Antibody replacements against a bacterial GAK system XXXCH domain-containing protein

An arginine projects from a helix of the target, a bacterial GAK system XXXCH domain-containing protein, and lies against tyrosines of the starting antibody's light chain while hydrogen bonding to that chain's backbone. The mostly helical site around it mixes charged side chains with small alanines.

Target sequence: MLESKKRMSQYYSDLKSALEKGKGDPETIFRDFEKASRDFLGETGKVPREVGDDFLKQVARVGAKIKAGDLAGAREEYGALKDRKKSCHNEYKD

Starting antibody Fv: VH: QVQLVQSGAEVKKPGSSVKVSCKASGGIFSKNPISWVRQAPGQGLEWMGGIFPLLGKINYAQKFQGRVTITADESTSTAYMELSSLRSEDTAVYYCAREDEEDPGFGFWGQGTLVTVSS VL: DIQMTQSPSSLSASVGDRVTITCRASQSVGYDLNWYQQKPGKAPKLLIYAAYLLASGVPSRFSGSGSGTDFTLTISSLQPEDFATYYCQQQYRIPYTFGQGTKVEIK

Modelled complex:
């Protein structure tokens, strides 16, 4: 398993805790998650560009809502992001 | 669909103040931050500050701290930028801008308000 | 404040040319880099956000790349409507600073 995917999964979990339970600073955790996601998509070679870009557009919307203080909106986008992450993993795993 | 409509051009004397309005047409005052950006003739874009409604914060670029006041009136869906102690170098087009719901970054801009400062 | 420096300040090109504009940040801005197009007398138009994600309605001939401090905007085949001034902007930390602009002119 790519190190970036492992980091992405950990930061995804940390972000969930920050958005749902108020644990930690969501903006700091988001930046780590964003970097890990981009590193994974750049390293894997297995995810089509359009699929990766669509995922990252949703990641960008989560980040924008966090910056704006819209944590309710961030949780909503985060939920949709979870489904997309799971779908991508199942379709393009190797 | 959000549109940002700004108040009209103004001619001001040095030392005076100007207050530019930015109304979000479409009836919905966004939860998204609203920023003010100016552009002097023949020059680039300069972020002045922004209001962050859900954070309860108003942030100013240090260059304008003490001279700029940004406010909003939710009942009229209107943001305001007031710049005081005007100088000739404050002559510029002043824009309000905010994010699109789908694409982060400043996707919505007002039409701009020319403020001319001359004696 | 994070300073954004664009290169070149201006360039001349013909329709069909590949155009590349660079933007350098004085410190890392991660992926929080936007590109705008501005035509005379008009407000800026968002082209690219988050370093390389194409804004809705923007033609695919526009692309972005980079992270951290060095970023590039590319127009793969210049069209008549692309003659404009282009700005990068960091949205990593307030104040959200812009590059000085790159004017793309008809050769």
């Amino acid at each position: 398993m790519l190190e970036s995917k492992k980091r992405m999964s950990q930061y995804y979990s940390d972000l969930k805790s920050a958005l749902e339970k108020g644990k930690g600073d969501p903006e700091t955790i988001f930046r780590d998650f964003e970097k890990a996601s981009r590193d994974f998509l750049g390293e894997t070679g297995k995810v089509p560009r359009e699929v990766g870009d669509d995922f990252l557009k949703q990641v960008a919307r989560v980040g924008a809502k966090i910056k704006a203080g819209d944590l309710a909106g961030a949780r909503e986008e985060y939920g949709a992001l979870k489904d997309r992450k799971k779908s991508c993993h199942n379709e393009y795993k190797d | 669909q959000v549109q940002l409509v700004q108040s009209g051009a103004e001619v001001k004397k040095p030392g005076s103040s100007v207050k530019v309005s930015c109304k979000a047409s479409g009836g919905i005052f966004s939860k998204n931050p609203i920023s003010w950006v100016r552009q002097a003739p023949g020059q680039g874009l300069e972020w002045m500050g922004g209001i962050f409604p859900l954070l309860g914060k108003i942030n100013y670029a240090q260059k304008f701290q003490g001279r700029v006041t940004i406010t909003a009136d939710e009942s009229t869906s209107t943001a305001y930028m007031e710049l005081s102690s005007l100088r000739s170098e404050d002559t510029a087009v002043y824009y309000c801008a905010r994010e699109d719901e789908e694409d982060p970054g400043f996707g919505f801009w007002g039409q701009g308000t020319l403020v001319t400062v001359s004696s | 404040d994070i300073q954004m420096t664009q290169s070149p300040s201006s360039l001349s090109a013909s329709v069909g040319d590949r155009v590349t504009i660079t933007c350098r940040a004085s410190q890392s801005v991660g992926y929080d880099l936007n590109w705008y197009q501005q035509k005379p007398g008009k407000a800026p138009k968002l082209l690219i956000y988050a370093a390389y994600l194409l804004a809705s309605g923007v033609p695919s001939r526009f692309s972005g790349s980079g992270s951290g401090t060095d970023f590039t905007l590319t127009i793969s085949s210049l069209q008549p409507e692309d003659f404009a001034t282009y700005y990068c902007q960091q949205q990593y930390r307030i104040p959200y600073t812009f590059g000085q602009g790159t004017k793309v002119e008809i050769k």

All structures and binding effects described here are computed predictions, and none has been measured. Antibody residues are marked heavy or light, and the others belong to the target. Numbering runs sequentially along each chain. Each candidate is compared with the working design, the best so far, which is initially the starting antibody.

1. What follows from light Y31->F/Q91->L? Light Y31 rests against target E34, K35 and R38, and light Q91 makes a backbone hydrogen bond to K67. Prediction: The candidate is a better predicted binder and becomes the working design. Both positions keep their contacts, although light Y92 loses its backbone hydrogen bond to R31. Less polar side chains may be easier to bury here, but neither replacement can be credited alone.

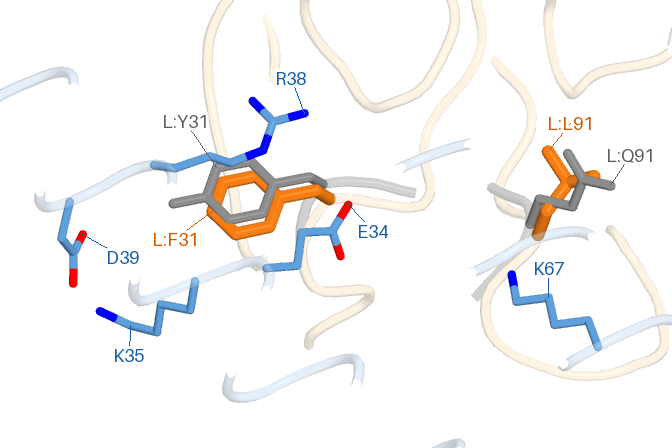
Light Y31->F/Q91->L is shown with target E34, K35, R38 and K67, with old side chains gray, new ones orange and target residues blue. Dashes in these pictures mark polar contacts in a single prediction; the discussion ignores those that don't recur across predictions.

2. Heavy E99 only grazes target A64, so what does heavy E99->L do? Prediction: Predicted binding is about the same, and the working design stays. Leucine also just brushes A64, and light Y92 regains its backbone hydrogen bond to R31. The charge at heavy 99 seems to matter little.

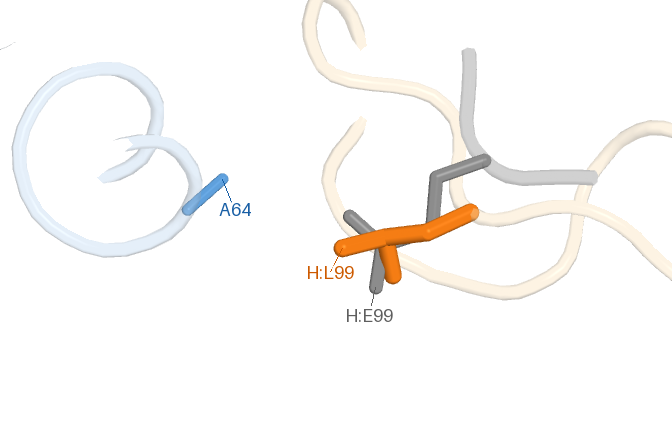
Heavy E99->L is shown beside target A64.

3. Heavy P104, in CDR-H3, sits against target A60, R61 and A64. How does heavy P104->V fare? Prediction: It is a far poorer predicted binder and is dropped. Valine finds no stable contact, the antibody shifts, and heavy P33 and L54 lose their contacts along target A68 to D70. Proline's compact ring probably both shapes the loop and fits the surface left open by the alanines.

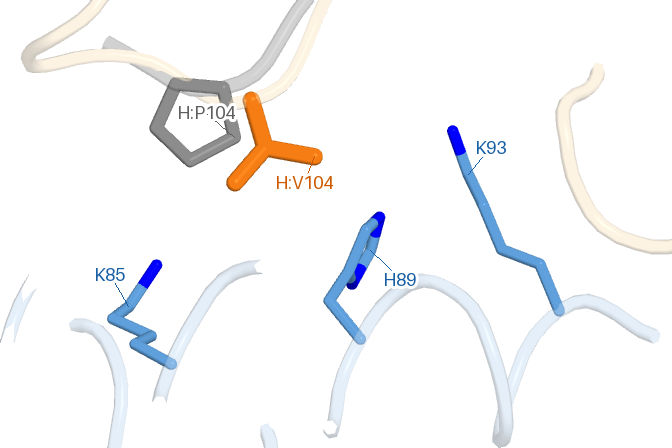
Heavy P104->V is shown with target K85, H89 and K93, the old binder laid onto the new pose.

4. What happens with light L91->I, where the leucine has a backbone hydrogen bond to target K67? Prediction: The result is a comparable predicted binder, so leucine stays. Isoleucine keeps the bond, which plausibly depends little on how the side chain branches.

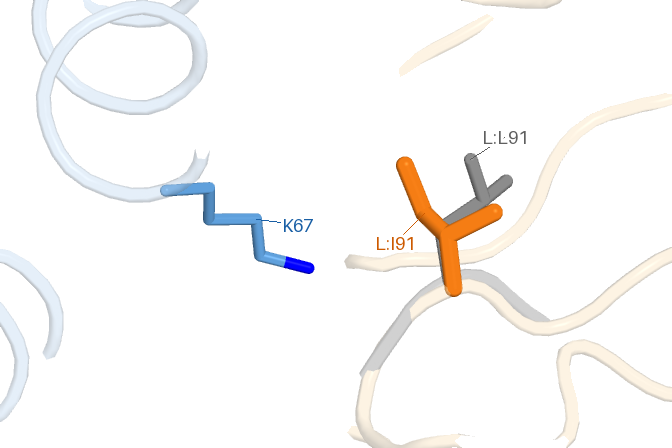
Light L91->I is shown beside target K67.

5. In the working design, light Y52 leans on target L56 and light L91 has its backbone bond to K67. What comes of light Y52->R/L91->D? Prediction: This much poorer predicted binder is set aside. No reliable binding arrangement emerges, so new contacts cannot be read. Burying aspartate or bringing arginine near the target's own arginines could be costly.

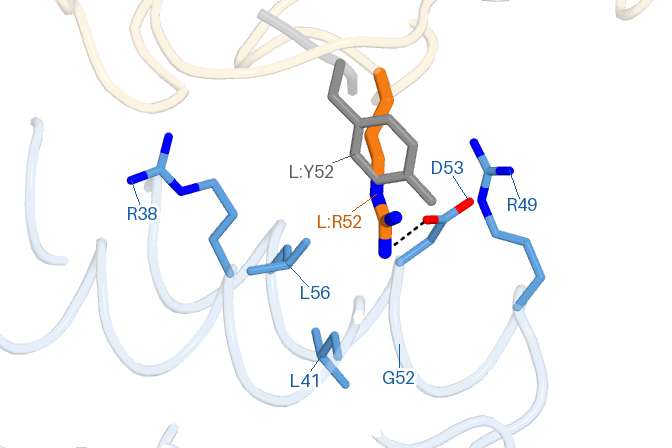
Light Y52->R is shown with target R38, R49, D53 and L56.

6. How does heavy L55->Y/P104->L compare, given that heavy L55 touches target A68 and G69 and heavy P104 touches A60, R61 and A64? Prediction: The pair gives a far poorer predicted binder that cannot be placed with confidence, and it is not kept. Losing the proline may be enough, as candidate 3 suggests, though the bulkier tyrosine could contribute.

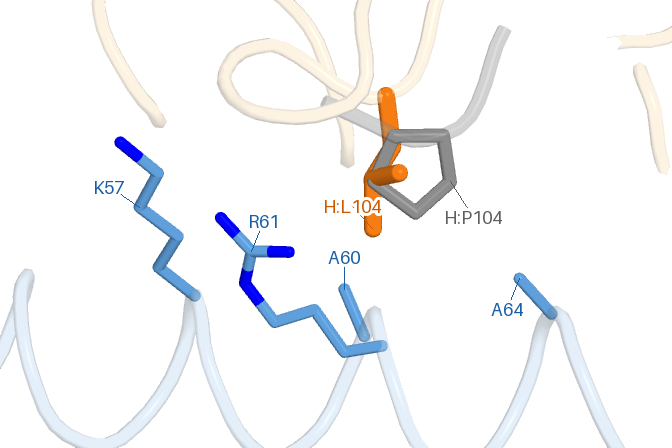
Heavy P104->L is shown with target K57, A60, R61 and A64.

7. Heavy E102 lies at the edge of contact with target R61 in the working design. What is the effect of heavy E102->P? Prediction: The candidate is a much poorer predicted binder, with no dependable placement, and glutamate stays. So faint a contact hardly explains the loss. Proline restricts the backbone and removes its amide hydrogen, which may distort CDR-H3.

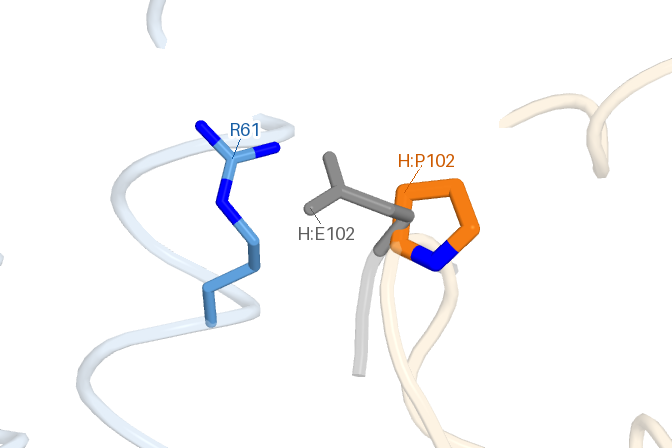
Heavy E102->P is shown near target R61, laid onto the earlier design's pose.

8. What does heavy K31->L do, where the CDR-H1 lysine only skims target D70? Prediction: A far poorer predicted binder results, its position on the target uncertain, and lysine is retained. The contacts do not account for a drop this large, although longer-range attraction between lysine and D70 may play a part.

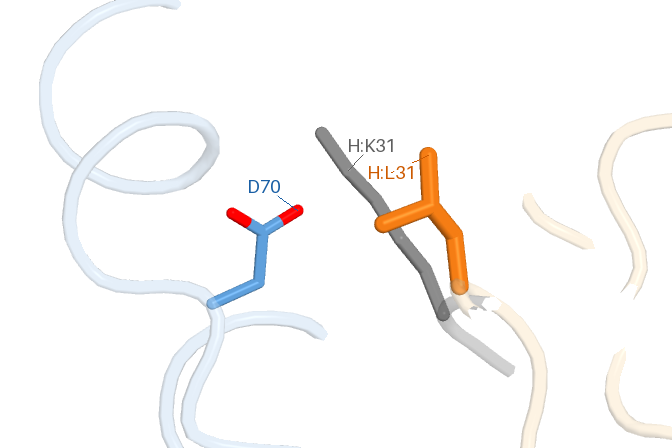
Heavy K31->L is shown near target D70, laid onto the earlier design's pose.

9. Light F31 covers target E34, K35 and R38, while light L53 meets D53, L56 and K57. How does light F31->Y/L53->I turn out? Prediction: It is a much poorer predicted binder and is discarded. Tyrosine keeps the same partners, but isoleucine no longer reaches target D53, and light L54 loses its backbone hydrogen bond to K57. Branching close to the backbone may unsettle CDR-L2, though the restored hydroxyl could also matter.

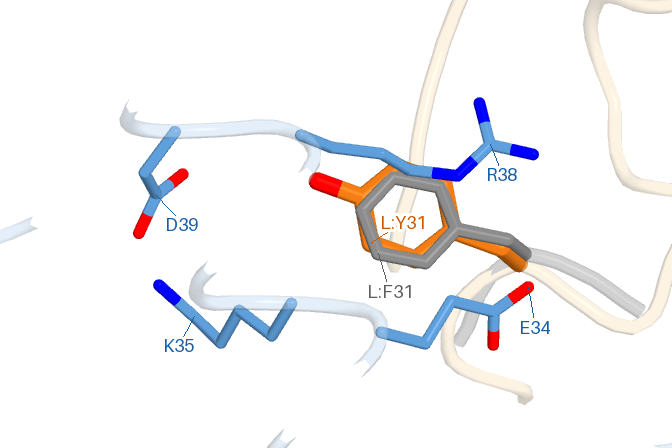
Light F31->Y is shown with target E34, K35, R38 and D39.

10. What about heavy P104->Y/light Y52->R, replacing the proline against target A60, R61 and A64 and the tyrosine against L56? Prediction: This is a far poorer predicted binder with no trustworthy pose, and the working design stands. The result fits a need for proline at heavy 104, but the arginine's share cannot be separated.

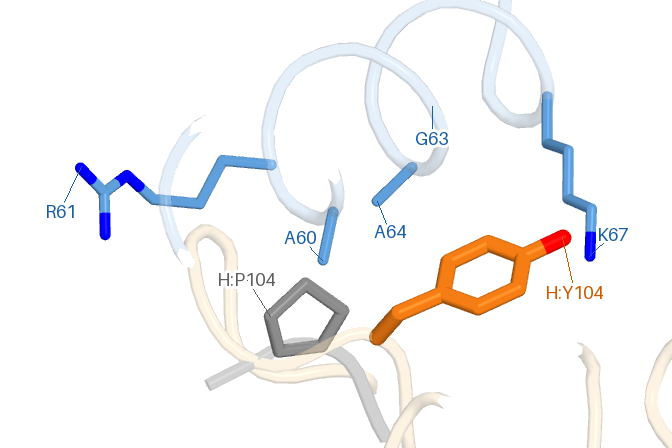
Heavy P104->Y is shown with target A60, R61, A64 and K67, laid onto the earlier design's pose.

11. Light F31 lies across target E34, K35 and R38, and light L91 has a backbone bond to K67. What does light F31->D/L91->Q bring? Prediction: It makes a much poorer predicted binder, without a convincing placement, and is dropped. Glutamine at light 91 is compatible with the starting pose, so suspicion falls on aspartate, which removes the ring and may repel E34.

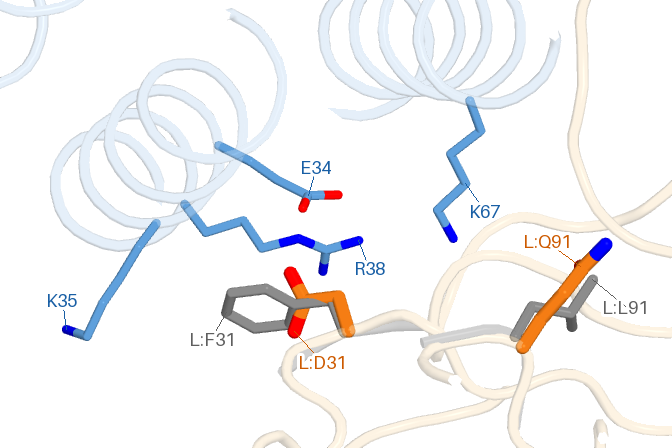
Light F31->D/L91->Q is shown with target E34, K35, R38 and K67, laid onto the earlier design's pose.

12. Heavy N32, in CDR-H1, has no consistent contact with the target. What follows from heavy N32->Y? Prediction: The candidate is a better predicted binder and becomes the working design. Tyrosine only brushes K65, but heavy F52 now rests on A68 and D70, and heavy E102 gains a backbone hydrogen bond to R61. Heavy P33 leaves A68, and heavy L54 leaves G69 and D70. The benefit is probably indirect, arising as the heavy loops resettle.

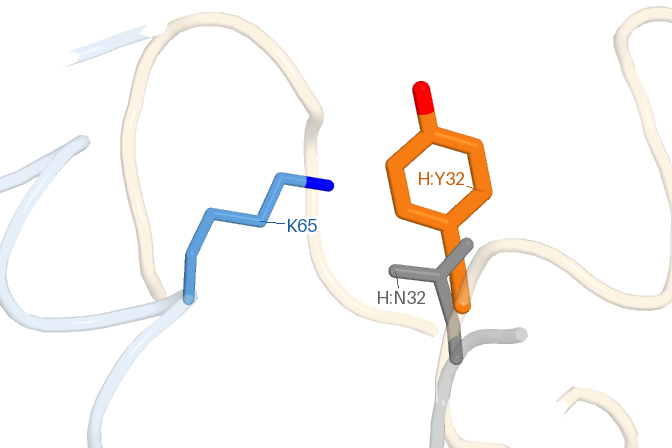
Heavy N32->Y is shown beside target K65.

13. How does light A50->Y fare, where the CDR-L2 alanine makes a backbone hydrogen bond to target R38? Prediction: It is a far poorer predicted binder, so alanine stays. Tyrosine keeps that bond, adds one to E34 and presses against E34, R38, V59 and A60, while light Y52 gains contact with R38. However, light F31 leaves K35, and the hydrogen bonds from light Y52 to R49 and light L54 to K57 disappear. The large ring seems to win its contacts by displacing its neighbours.

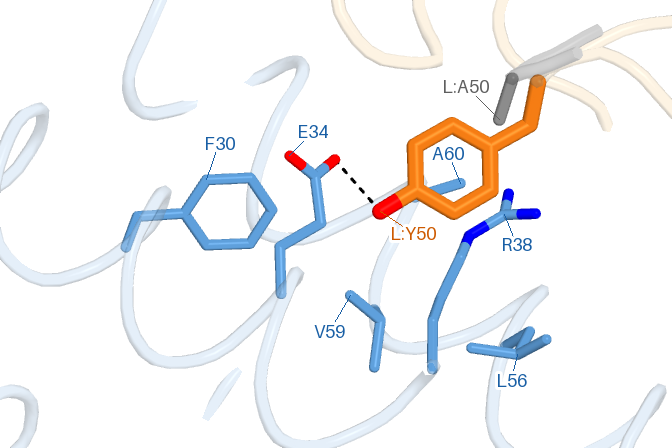
Light A50->Y is shown with target E34, R38, V59 and A60.

14. Light F31 rests on target E34, K35 and R38, and light Y52 now lies against R49 and D53, hydrogen bonding to both. What happens with light F31->K/Y52->E? Prediction: This much poorer predicted binder has no reliable pose and is not kept. Both aromatic surfaces are gone, and each new charge could meet repulsion, lysine from K35 and R38 and glutamate from D53.

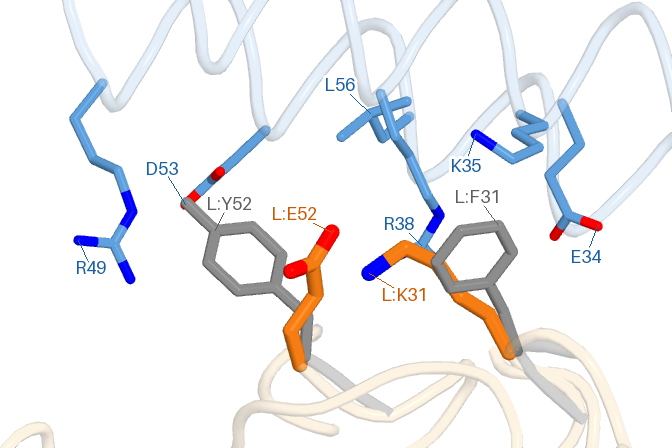
Light F31->K/Y52->E is shown with target E34, K35, R38, R49 and D53, laid onto the earlier design's pose.

15. What comes of light A50->V/Y52->R, given the alanine's backbone bond to target R38 and the tyrosine's bonds to R49 and D53? Prediction: The pair yields a poorer predicted binder and is set aside. Valine loses the R38 bond and only grazes L56 and A60. Arginine forms a salt bridge with D53, touches R49 and L56 and has a backbone bond to R49, but brings its positive charge close to that residue's. This repulsion and the lost bonds, including that of light L54 to K57, may outweigh the salt bridge.

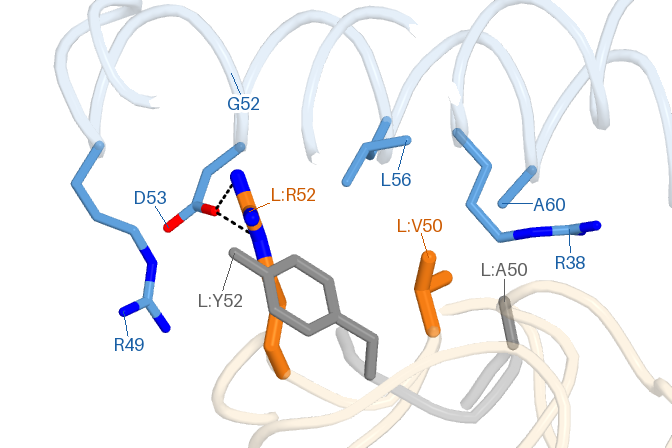
Light A50->V/Y52->R is shown with target R38, R49, D53, L56 and A60.

16. Light Y52 hydrogen bonds to target R49 and D53, and light L54 has a backbone bond to K57. How does light Y52->F/L54->G compare? Prediction: Predicted binding is essentially unchanged, and the working design stays. Phenylalanine gives up the tyrosine's bonds and settles against R38 and L56, while glycine keeps the K57 bond. The ring's new packing may compensate for the missing hydroxyl, and the backbone bond appears to need no side chain.

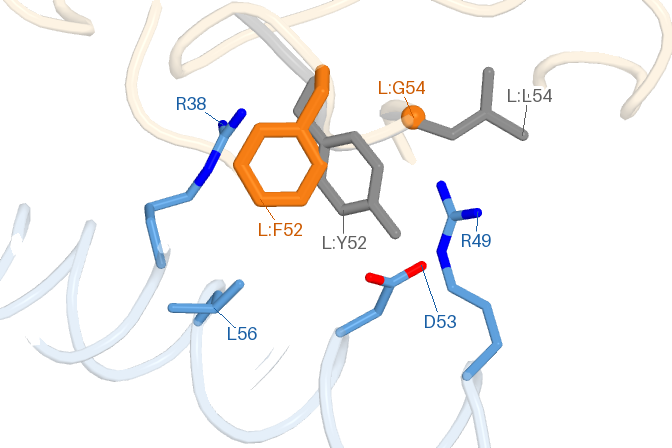
Light Y52->F/L54->G is shown with target R38, R49, D53 and L56.

17. What does heavy E99->F do, where the glutamate scarcely reaches target A64? Prediction: It gives a poorer predicted binder and is dropped. Phenylalanine sits against A64, heavy K31 gains a salt bridge with D70, and heavy P33 and L54 return to A68 and G69. Yet the heavy F52 and E102 contacts gained in candidate 12 are lost. Since leucine is tolerated here in the earlier working design, the ring's bulk is a likelier cause than the loss of charge.

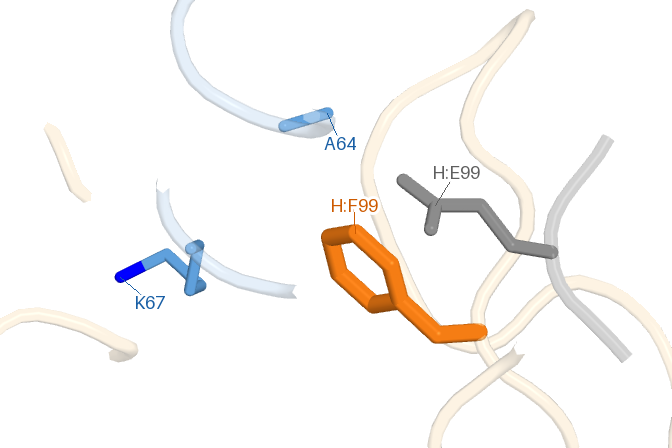
Heavy E99->F is shown with target A64 and K67.

The best design overall is candidate 12, which carries light Y31->F/Q91->L and heavy N32->Y. It is a far better predicted binder than the starting antibody, and its interface is modelled with confidence.

Final sequence: VH: QVQLVQSGAEVKKPGSSVKVSCKASGGIFSKYPISWVRQAPGQGLEWMGGIFPLLGKINYAQKFQGRVTITADESTSTAYMELSSLRSEDTAVYYCAREDEEDPGFGFWGQGTLVTVSS VL: DIQMTQSPSSLSASVGDRVTITCRASQSVGFDLNWYQQKPGKAPKLLIYAAYLLASGVPSRFSGSGSGTDFTLTISSLQPEDFATYYCQQLYRIPYTFGQGTKVEIK

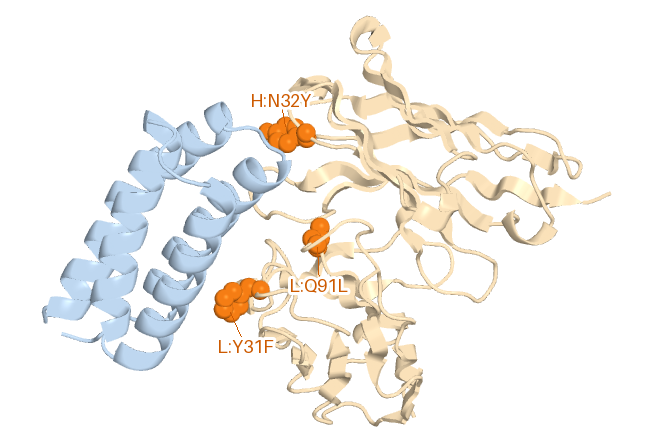
The whole final complex is shown with the target pale blue, the binder pale orange and the side chains that differ from the start as orange spheres.

What does this target want from a binder? In the light chain, the predictions favor aromatic rings against the target's long charged side chains: phenylalanine at light 31 over E34, K35 and R38, and tyrosine, or apparently phenylalanine, at light 52. They favor a small alanine at light 50, leucine at light 53 against L56 and K57, and either leucine or isoleucine at light 91. Backbone hydrogen bonds from light 50, 54 and 91 hold R38, K57 and K67 respectively. Light D32, never varied, adds a salt bridge with target R31.

In the heavy chain, the predictions favor proline at heavy 104 against A60, R61 and A64, along with lysine at heavy 31. Tyrosine at heavy 32 seems to help heavy F52 reach A68 and D70 and heavy E102 bond to R61.

The predictions argue against replacing heavy P104, putting proline at heavy 102, or placing a large ring at light 50 or heavy 99. Charges at light 31, 52 and 91 are also disfavored, though that evidence comes only from paired replacements. Extra contacts at one position do not improve predicted binding here when they come with the loss of established hydrogen bonds nearby.